A binder at this site on the DUF3168 domain-containing protein from unclassified Maricaulis faces mixed chemistry. Nonpolar side chains lie along the target's strands, bordered by acidic and basic residues and by loops with exposed backbone. Covering this surface displaces water, so any polar group that becomes buried needs a new partner.

Target sequence: MSLPETHVREAITHMLEVSAEARSLFGSPLRLADAPGQRLAFPYLGWGRVQCRDRAAPDLDLIEVRQDLLVWDREDQIHQLTGQLRQILRRGTLPDLSPWVMMSLLPVFTDSFQTRRPQIRRGLIRFRALIASQEDIPT

Starting design, a helical minibinder of 91 residues: DDDDDDAASSIRSLLRLLAALLRGPRPSEDDLLDALERALRRMSPENMKALRRILDDADETVQNQAKGPNGRDRRRVMSAVLRQYDDIVRR

Folding the sequences together gives this model.
């Protein structure tokens, strides 16, 4: 049994891996941190907060996943970089995820700011995904 | 051949056709509109609201992908779907 938030991360990862623009910005293989606090060469990506809500209706199991995608950089391009990342994922084709049906992946919040500590800058994009839960009957 | 799955089967068929529309293979507009009508006939008001949210998200997705090779066709189909939803729900 796979979790809906795992599918969302896999979908985002796939969409970035097939994007030449994303590879140009974040490397090939993508500089995507696997754990909190992991440091990679700038610019790099990481996962932020995740929230899942069951929004079931009588005949339709909907799950809403909100997943933060973070970007770190040392240069004064964080706002542009965050915007480029957002556009890549807005325009990307949703991958086919089994056994879930992902119906959407849309940015609902974007923020970026410059910190004072060693000139590290952080961007954040919060994505909302709607996933229809369709479980196979065991044979 | 079981009748006890008719409502859920109709909704799943609609969602699969919407998913196909958003990913590349283009379902027939007629197939999608037929699936929408069948699904809505059996839906509770709660399901209709949930479906509307799915349709609104699909519409935004199609707008975001407008520059793709099938963007114009996808927008046309999505507009027809939203129009039919409104027509059916208002009656």
């Amino acid at each position: 049994m796979s979790l809906p938030e795992t599918h969302v991360r896999e979908a985002i990862t796939h969409m970035l891996e097939v994007s030449a623009e994303a590879r140009s910005l974040f490397g090939s293989p993508l500089r995507l941190a696997d754990a909190p606090g992991q440091r990679l060469a700038f610019p790099y990506l990481g996962w932020g907060r995740v929230q899942c809500r069951d929004r079931a209706a009588p005949d339709l199991d909907l799950i809403e996943v909100r997943q933060d995608l973070l970007v770190w950089d040392r240069e004064d391009q964080i706002h542009q970089l965050t915007g480029q990342l957002r556009q890549i994922l807005r325009r990307g084709t949703l991958p086919d995820l089994s056994p879930w049906v992902m119906m959407s992946l849309l940015p609902v919040f974007t923020d970026s700011f410059q910190t004072r500590r060693p000139q590290i800058r952080r961007g954040l994009i919060r994505f909302r995904a709607l996933i229809a839960s369709q479980e196979d009957i065991p044979t | 051949d079981d009748d006890d799955d008719d409502a859920a089967s109709s909704i799943r068929s609609l969602l699969r056709l919407l998913a196909a529309l958003l990913r590349g293979p283009r379902p027939s507009e007629d197939d999608l509109l037929d699936a929408l009508e069948r699904a809505l006939r059996r839906m509770s008001p709660e399901n209709m609201k949930a479906l509307r949210r799915i349709l609104d998200d699909a519409d935004e997705t199609v707008q975001n992908q407008a520059k793709g090779p099938n963007g114009r066709d996808r927008r046309r189909v999505m507009s027809a779907v939203l129009r039919q939803y409104d027509d059916i729900v208002r009656r």

All structures and outcomes here are computed predictions, and none has been confirmed by experiment. Each candidate is made from the running best and compared with it, beginning with the starting design. Target residues are identified as such, and all others belong to the binder.

## Candidate 1

Leu15Trp/Arg23Tyr is predicted to weaken binding greatly. On helix 1, Trp15 gains packing and a hydrogen bond to the backbone of target Leu60. Tyr23 still rests on target Leu94 but lacks arginine's hydrogen bonds to the target backbone at Leu94, Pro95 and Met102, a loss that may outweigh those gains.

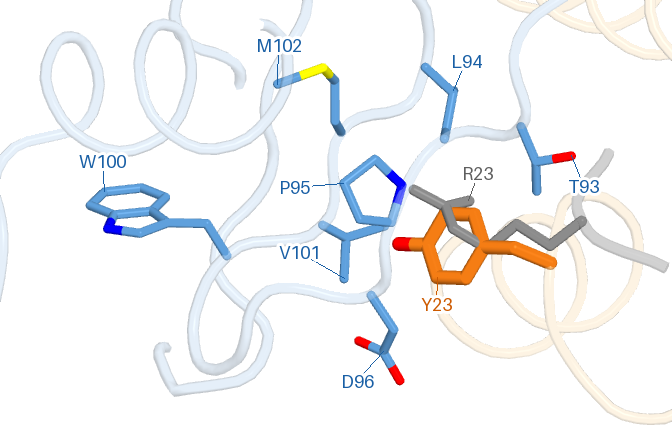
Arg23Tyr near target Leu94, Pro95 and Met102, with the old side chain gray, the new one orange and target residues blue. These views use one predicted model apiece and draw its polar contacts as dashes; the discussion ignores those that don't recur across predictions.

## Candidate 2

With Arg23Lys/Arg53Lys, predicted affinity falls sharply. Lys23 trades the backbone hydrogen bonds for a salt bridge to target Asp96, suggesting that charge alone cannot replace arginine's branched set of donors. On helix 3, Lys53 loses a salt bridge to target Glu64 while staying near the like charge of target Arg55.

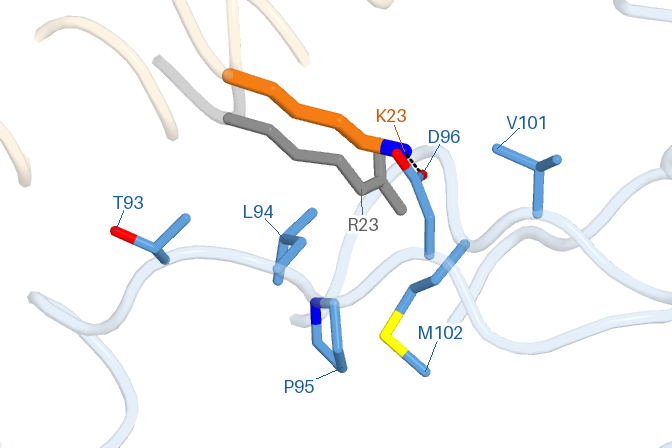
Arg23Lys beside target Leu94, Asp96 and Met102.

## Candidate 3

Arg23Ile/Glu60Lys is strongly disfavored by the calculation. The complex cannot be modelled reliably, so the new contacts are unknown. Isoleucine's side chain cannot donate Arg23's hydrogen bonds, and Lys60 reverses a helix 3 charge that lay against target Leu106.

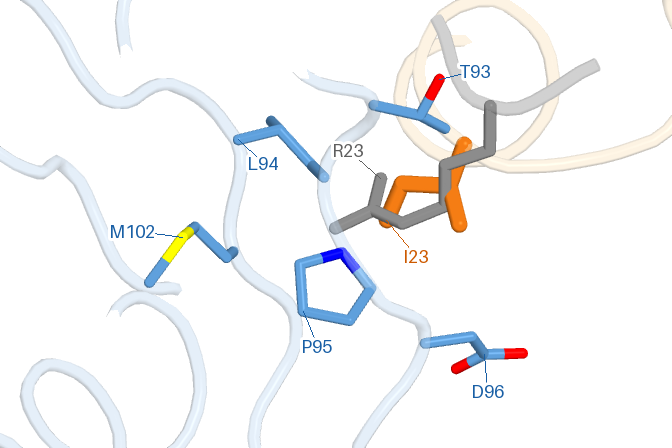
Arg23Ile with target Leu94, Pro95 and Met102.

## Candidate 4

Predicted binding is much weaker for Ala19Val/Glu60Met. Val19 reaches from helix 1 to target Val101, Met103 and Ile137, and Met60 keeps the contact with target Leu106. However, Ile54 leaves target Met103 and Asp57 leaves target Ser104, as though added bulk had displaced helix 3.

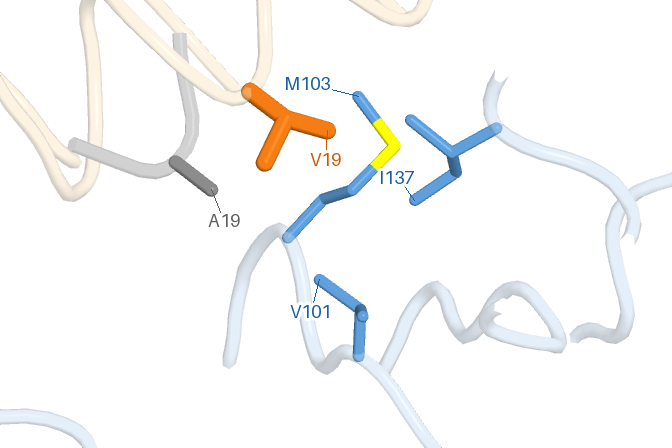
Ala19Val among target Val101, Met103 and Ile137.

## Candidate 5

Ala19Ile/Asp57Pro is predicted to be highly deleterious, and no dependable binding arrangement emerges. Proline removes the carboxylate that hydrogen-bonds to target Ser104 and pairs with target Arg128, and it may distort helix 3. The larger Ile19 could also contribute.

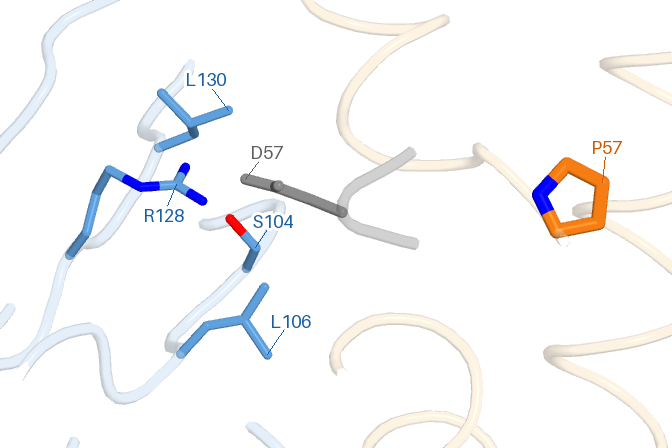
Asp57Pro laid onto the earlier design's pose, with target Ser104, Leu106, Arg128 and Leu130.

## Candidate 6

Arg16Pro/Asn47Arg brings a large fall in predicted affinity. On helix 3, Asn47's hydrogen bond to target Asp59 gives way to one from Arg47 to that residue's backbone. Pro16 gains contact with target Ile137 but may strain helix 1, and Ile54 again loses target Met103.

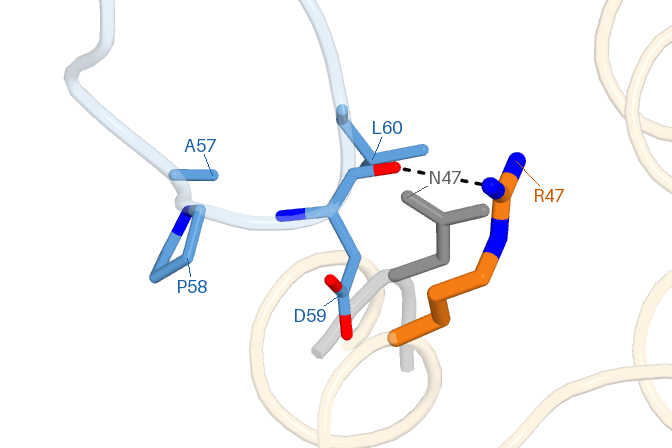
Asn47Arg at the target loop from Ala57 to Leu60.

## Candidate 7

The calculation strongly disfavors Leu15Val/Asn47His. His47 retains a hydrogen bond to target Asp59, and Val15 settles against target Met103, so the mutated residues show no obvious fault. The loss of Ile54's contact with that methionine may matter more.

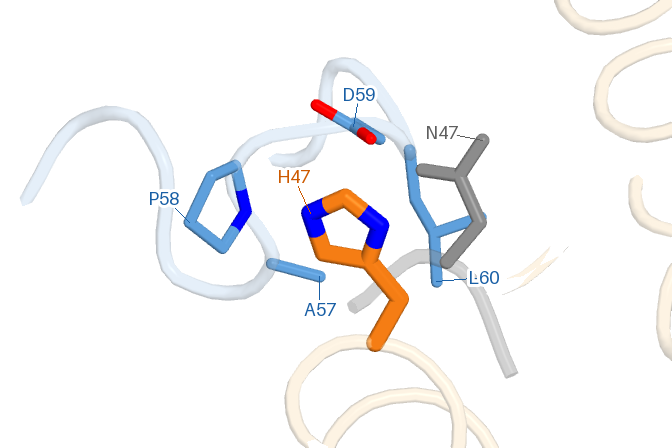
Asn47His near target Pro58, Asp59 and Leu60.

## Candidate 8

Ala7Arg/Leu15Gln is predicted to weaken binding. Arg7 adds a salt bridge from helix 1 to target Asp59, and Gln15 hydrogen-bonds to the backbone of target Leu60. These gains may not repay the cost of stripping water from an amide beside nonpolar target Met103.

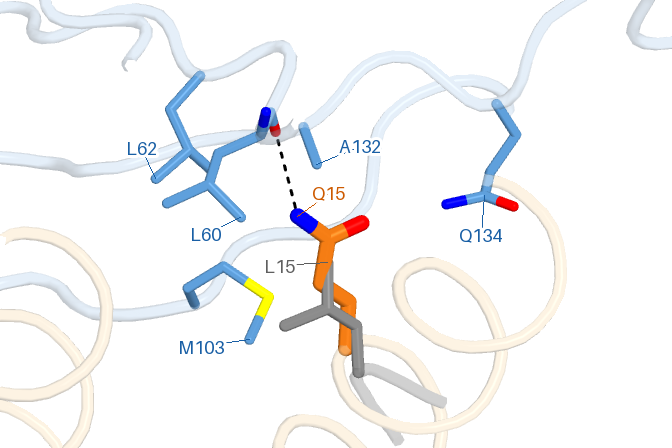
Leu15Gln among target Leu60, Leu62, Met103 and Ala132.

## Candidate 9

For Leu18Arg/Asp57Asn, predicted binding is far weaker, and the binder's placement is uncertain. Arg18 puts charge where leucine lay against target Met103, while Asn57 lacks the charge to pair with target Arg128. Either could be responsible.

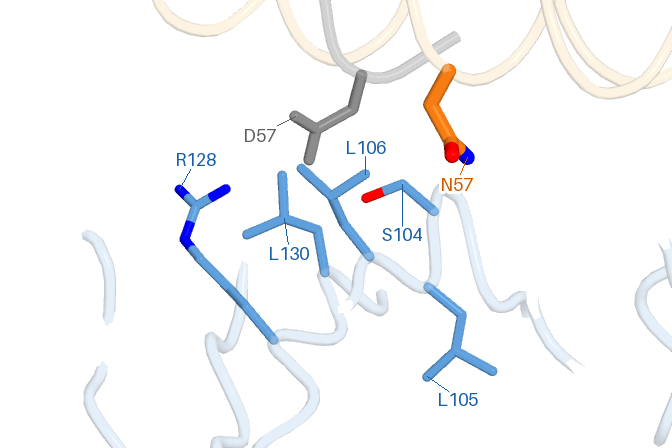
Asp57Asn with target Ser104, Leu106 and Arg128.

## Candidate 10

Predicted affinity falls with Asn47Gln/Gln65Met. Both helix 3 positions lose hydrogen bonds, position 47 to target Asp59 and position 65 to the backbone of target Gly92. The replacements only graze the target and seem to offer little compensation.

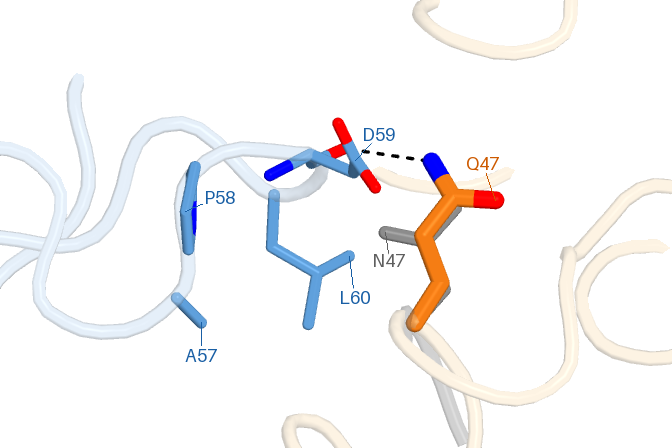
Asn47Gln beside target Asp59 and Leu60.

## Candidate 11

Ala19Ser/Arg23Glu is predicted to be severely deleterious, leaving no trustworthy model of the complex. Glutamate cannot donate arginine's hydrogen bonds and might be repelled by target Asp96. Serine adds polarity near nonpolar target Val101 and Met103.

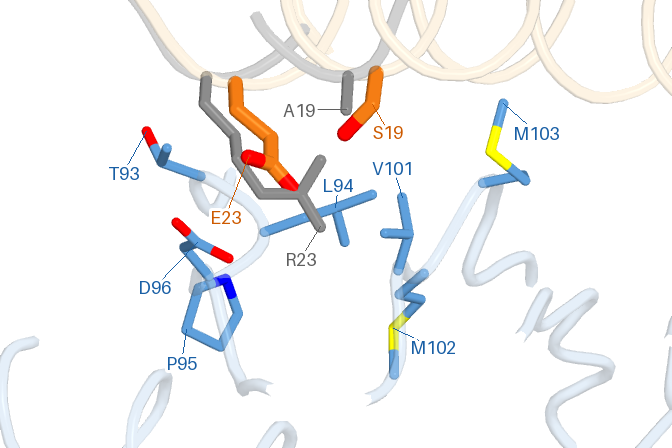
Ala19Ser/Arg23Glu with target Leu94, Asp96, Val101 and Met103.

## Candidate 12

Arg16Met/Arg23Gln is disfavored by the calculation. Gln23 lies against target Leu94 and Asp96 without the backbone hydrogen bonds, and Met16 merely brushes target Val101. New packing between Leu22 and target Leu94 may soften the loss.

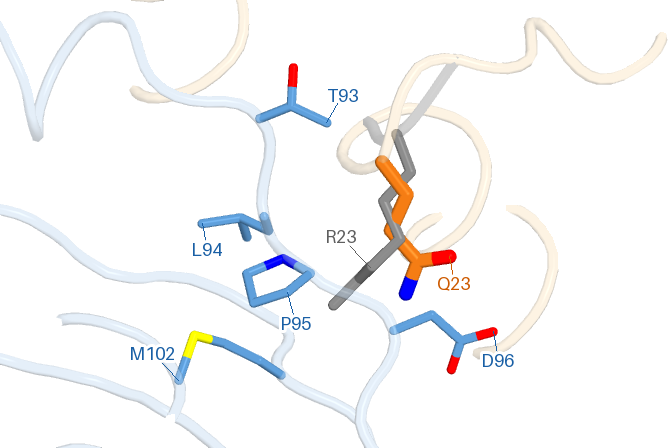
Arg23Gln near target Leu94, Pro95 and Asp96.

## Candidate 13

With Arg12Asn/Asp57Gln, predicted affinity falls steeply, and the binder cannot be placed with confidence. Arg12 had no persistent target contact, so the likelier cause is removal of Asp57's salt bridge to target Arg128.

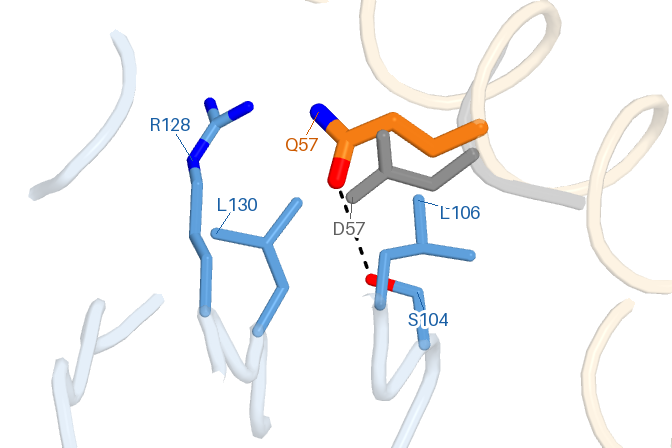
Asp57Gln with target Ser104, Arg128 and Leu130.

## Candidate 14

Leu22Val/Asn47Thr is predicted to strengthen binding. Thr47 exchanges the hydrogen bond to target Asp59 for one to the backbone of target Pro58 and packs against target Leu60, while Glu46 gains contact with target Ala57. Threonine's hydroxyl and methyl plausibly suit this partly polar loop. Val22, like leucine, makes only light contact, but its share cannot be separated. Both mutations carry forward as the new running best.

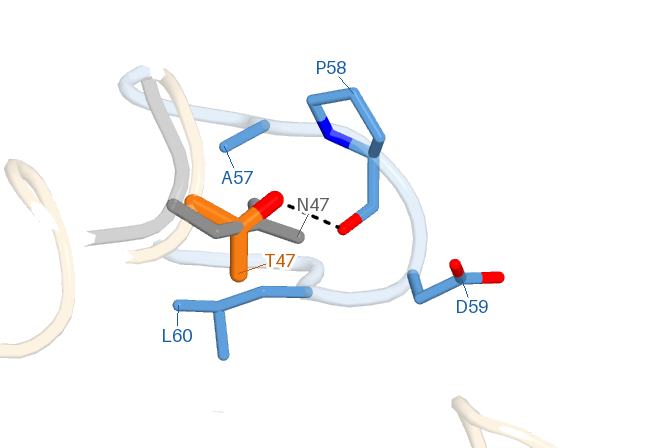
Asn47Thr at target Ala57, Pro58, Asp59 and Leu60.

## Candidate 15

Ala8Leu/Leu51Phe makes predicted binding much weaker. Although larger, Leu8 and Phe51 still only skim target Asp59 and Leu60, respectively. Glu46 loses target Ala57 and Ile54 loses target Met103, hinting at an indirect shift of helix 3.

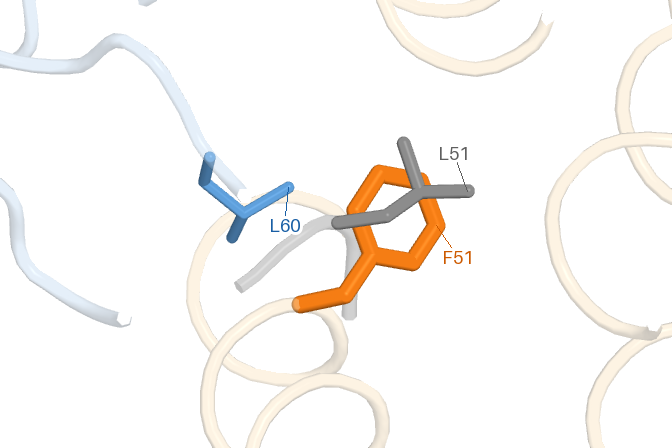
Leu51Phe beside target Leu60.

## Candidate 16

Thr61Lys/Gln65Glu is heavily disfavored by the calculation. Lys61 gains hydrogen bonds to the target backbone at Arg90 and Gly92, but Glu65 loses glutamine's bond to target Gly92, perhaps for lack of a donor. Asp57 also loses its hydrogen bond to target Ser104 and its contact with target Leu130.

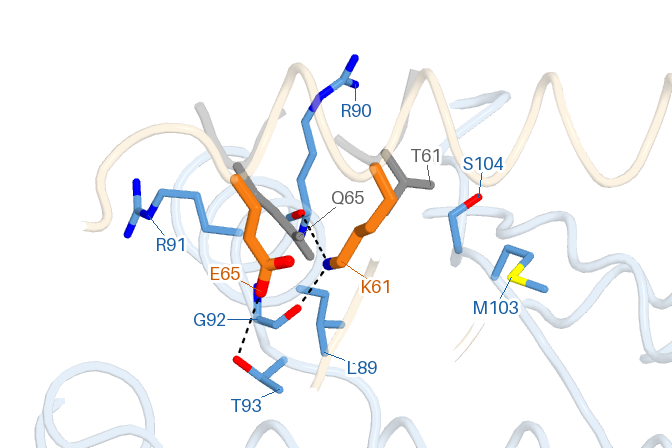
Thr61Lys/Gln65Glu near target Arg90, Arg91, Gly92 and Ser104.

## Candidate 17

Predicted affinity rises with Arg12Lys/Arg53Leu. Lys12 rests against target Asp136, where arginine had no lasting contact. Leu53 lightly touches target Arg55 and Leu130, and removing a positive charge there probably relieves repulsion. Arg23 also regains a hydrogen bond to the backbone of target Pro95. Neither mutation is tested alone, and both join the running best.

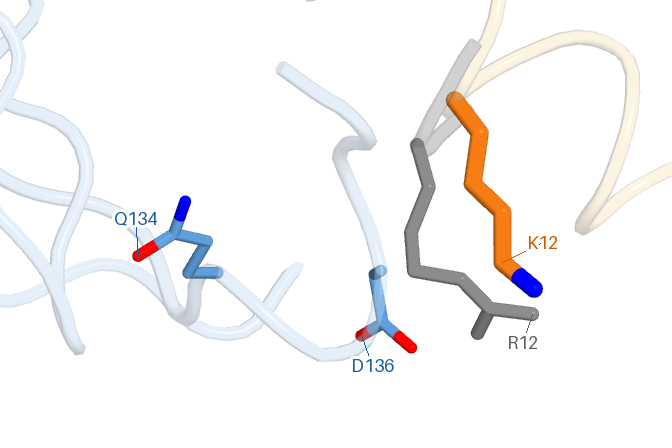
Arg12Lys near target Gln134 and Asp136.

## Candidate 18

Asp5Glu/Leu15Ile is predicted to be neutral. Position 5 has no stable target contact either way. Ile15 meets target Leu60 and Met103 where leucine met target Ile137, apparently an even trade. Neither mutation is kept.

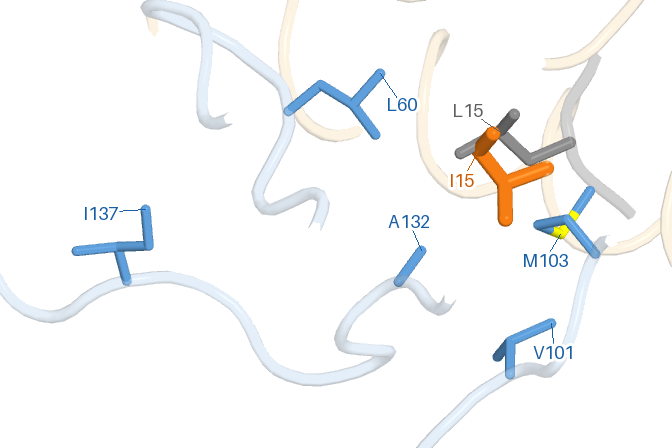
Leu15Ile among target Leu60, Met103 and Ile137.

## Candidate 19

Ser13Gly/Arg16Ala leaves predicted binding essentially unchanged. Ser13 has no regular target partner and Arg16 only grazes target Ile137 and Pro138, so trimming them seems to cost little, even though Glu46 loses contact with target Pro58. The running best stands.

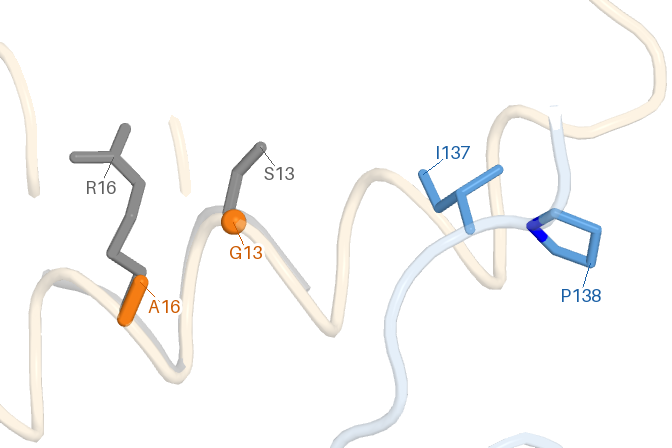
Ser13Gly/Arg16Ala with target Ile137 and Pro138.

## The final design and its interface

The overall best is candidate 17, which carries Arg12Lys/Leu22Val/Asn47Thr/Arg53Leu. Its predicted binding is far stronger than the starting design's, and its interface is modelled with confidence.

Final sequence: DDDDDDAASSIKSLLRLLAALVRGPRPSEDDLLDALERALRRMSPETMKALRLILDDADETVQNQAKGPNGRDRRRVMSAVLRQYDDIVRR

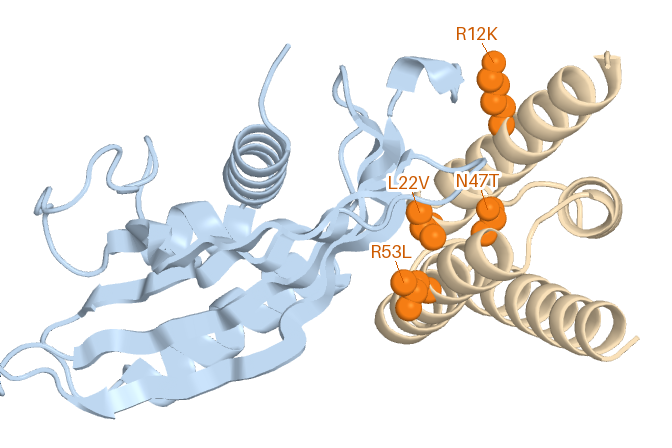
The final complex, with the target pale blue, the binder pale orange and side chains that differ from the start as orange spheres.

The predictions favor two polar anchors: arginine at 23, hydrogen-bonding to the target backbone at Leu94, Pro95 and Met102, and aspartate at 57, engaging target Ser104 and Arg128. Every candidate replacing either is disfavored, although each also carries a second mutation. Nonpolar Ile54 covers target Leu62 and Met103, and losing the methionine contact repeatedly accompanies large predicted losses.

Around this core, the calculation favors leucine or isoleucine at 15, a small alanine at 19 and a hydrogen-bonding glutamine at 65. It also favors compact threonine at 47 together with Val22, and uncharged leucine at 53 together with Lys12. Positions 5, 13 and 16 appear more tolerant. The predictions argue against proline within the contacting helices, positive charge facing target Arg55, and extra bulk that gains local contacts at the expense of those made by Ile54 and Asp57.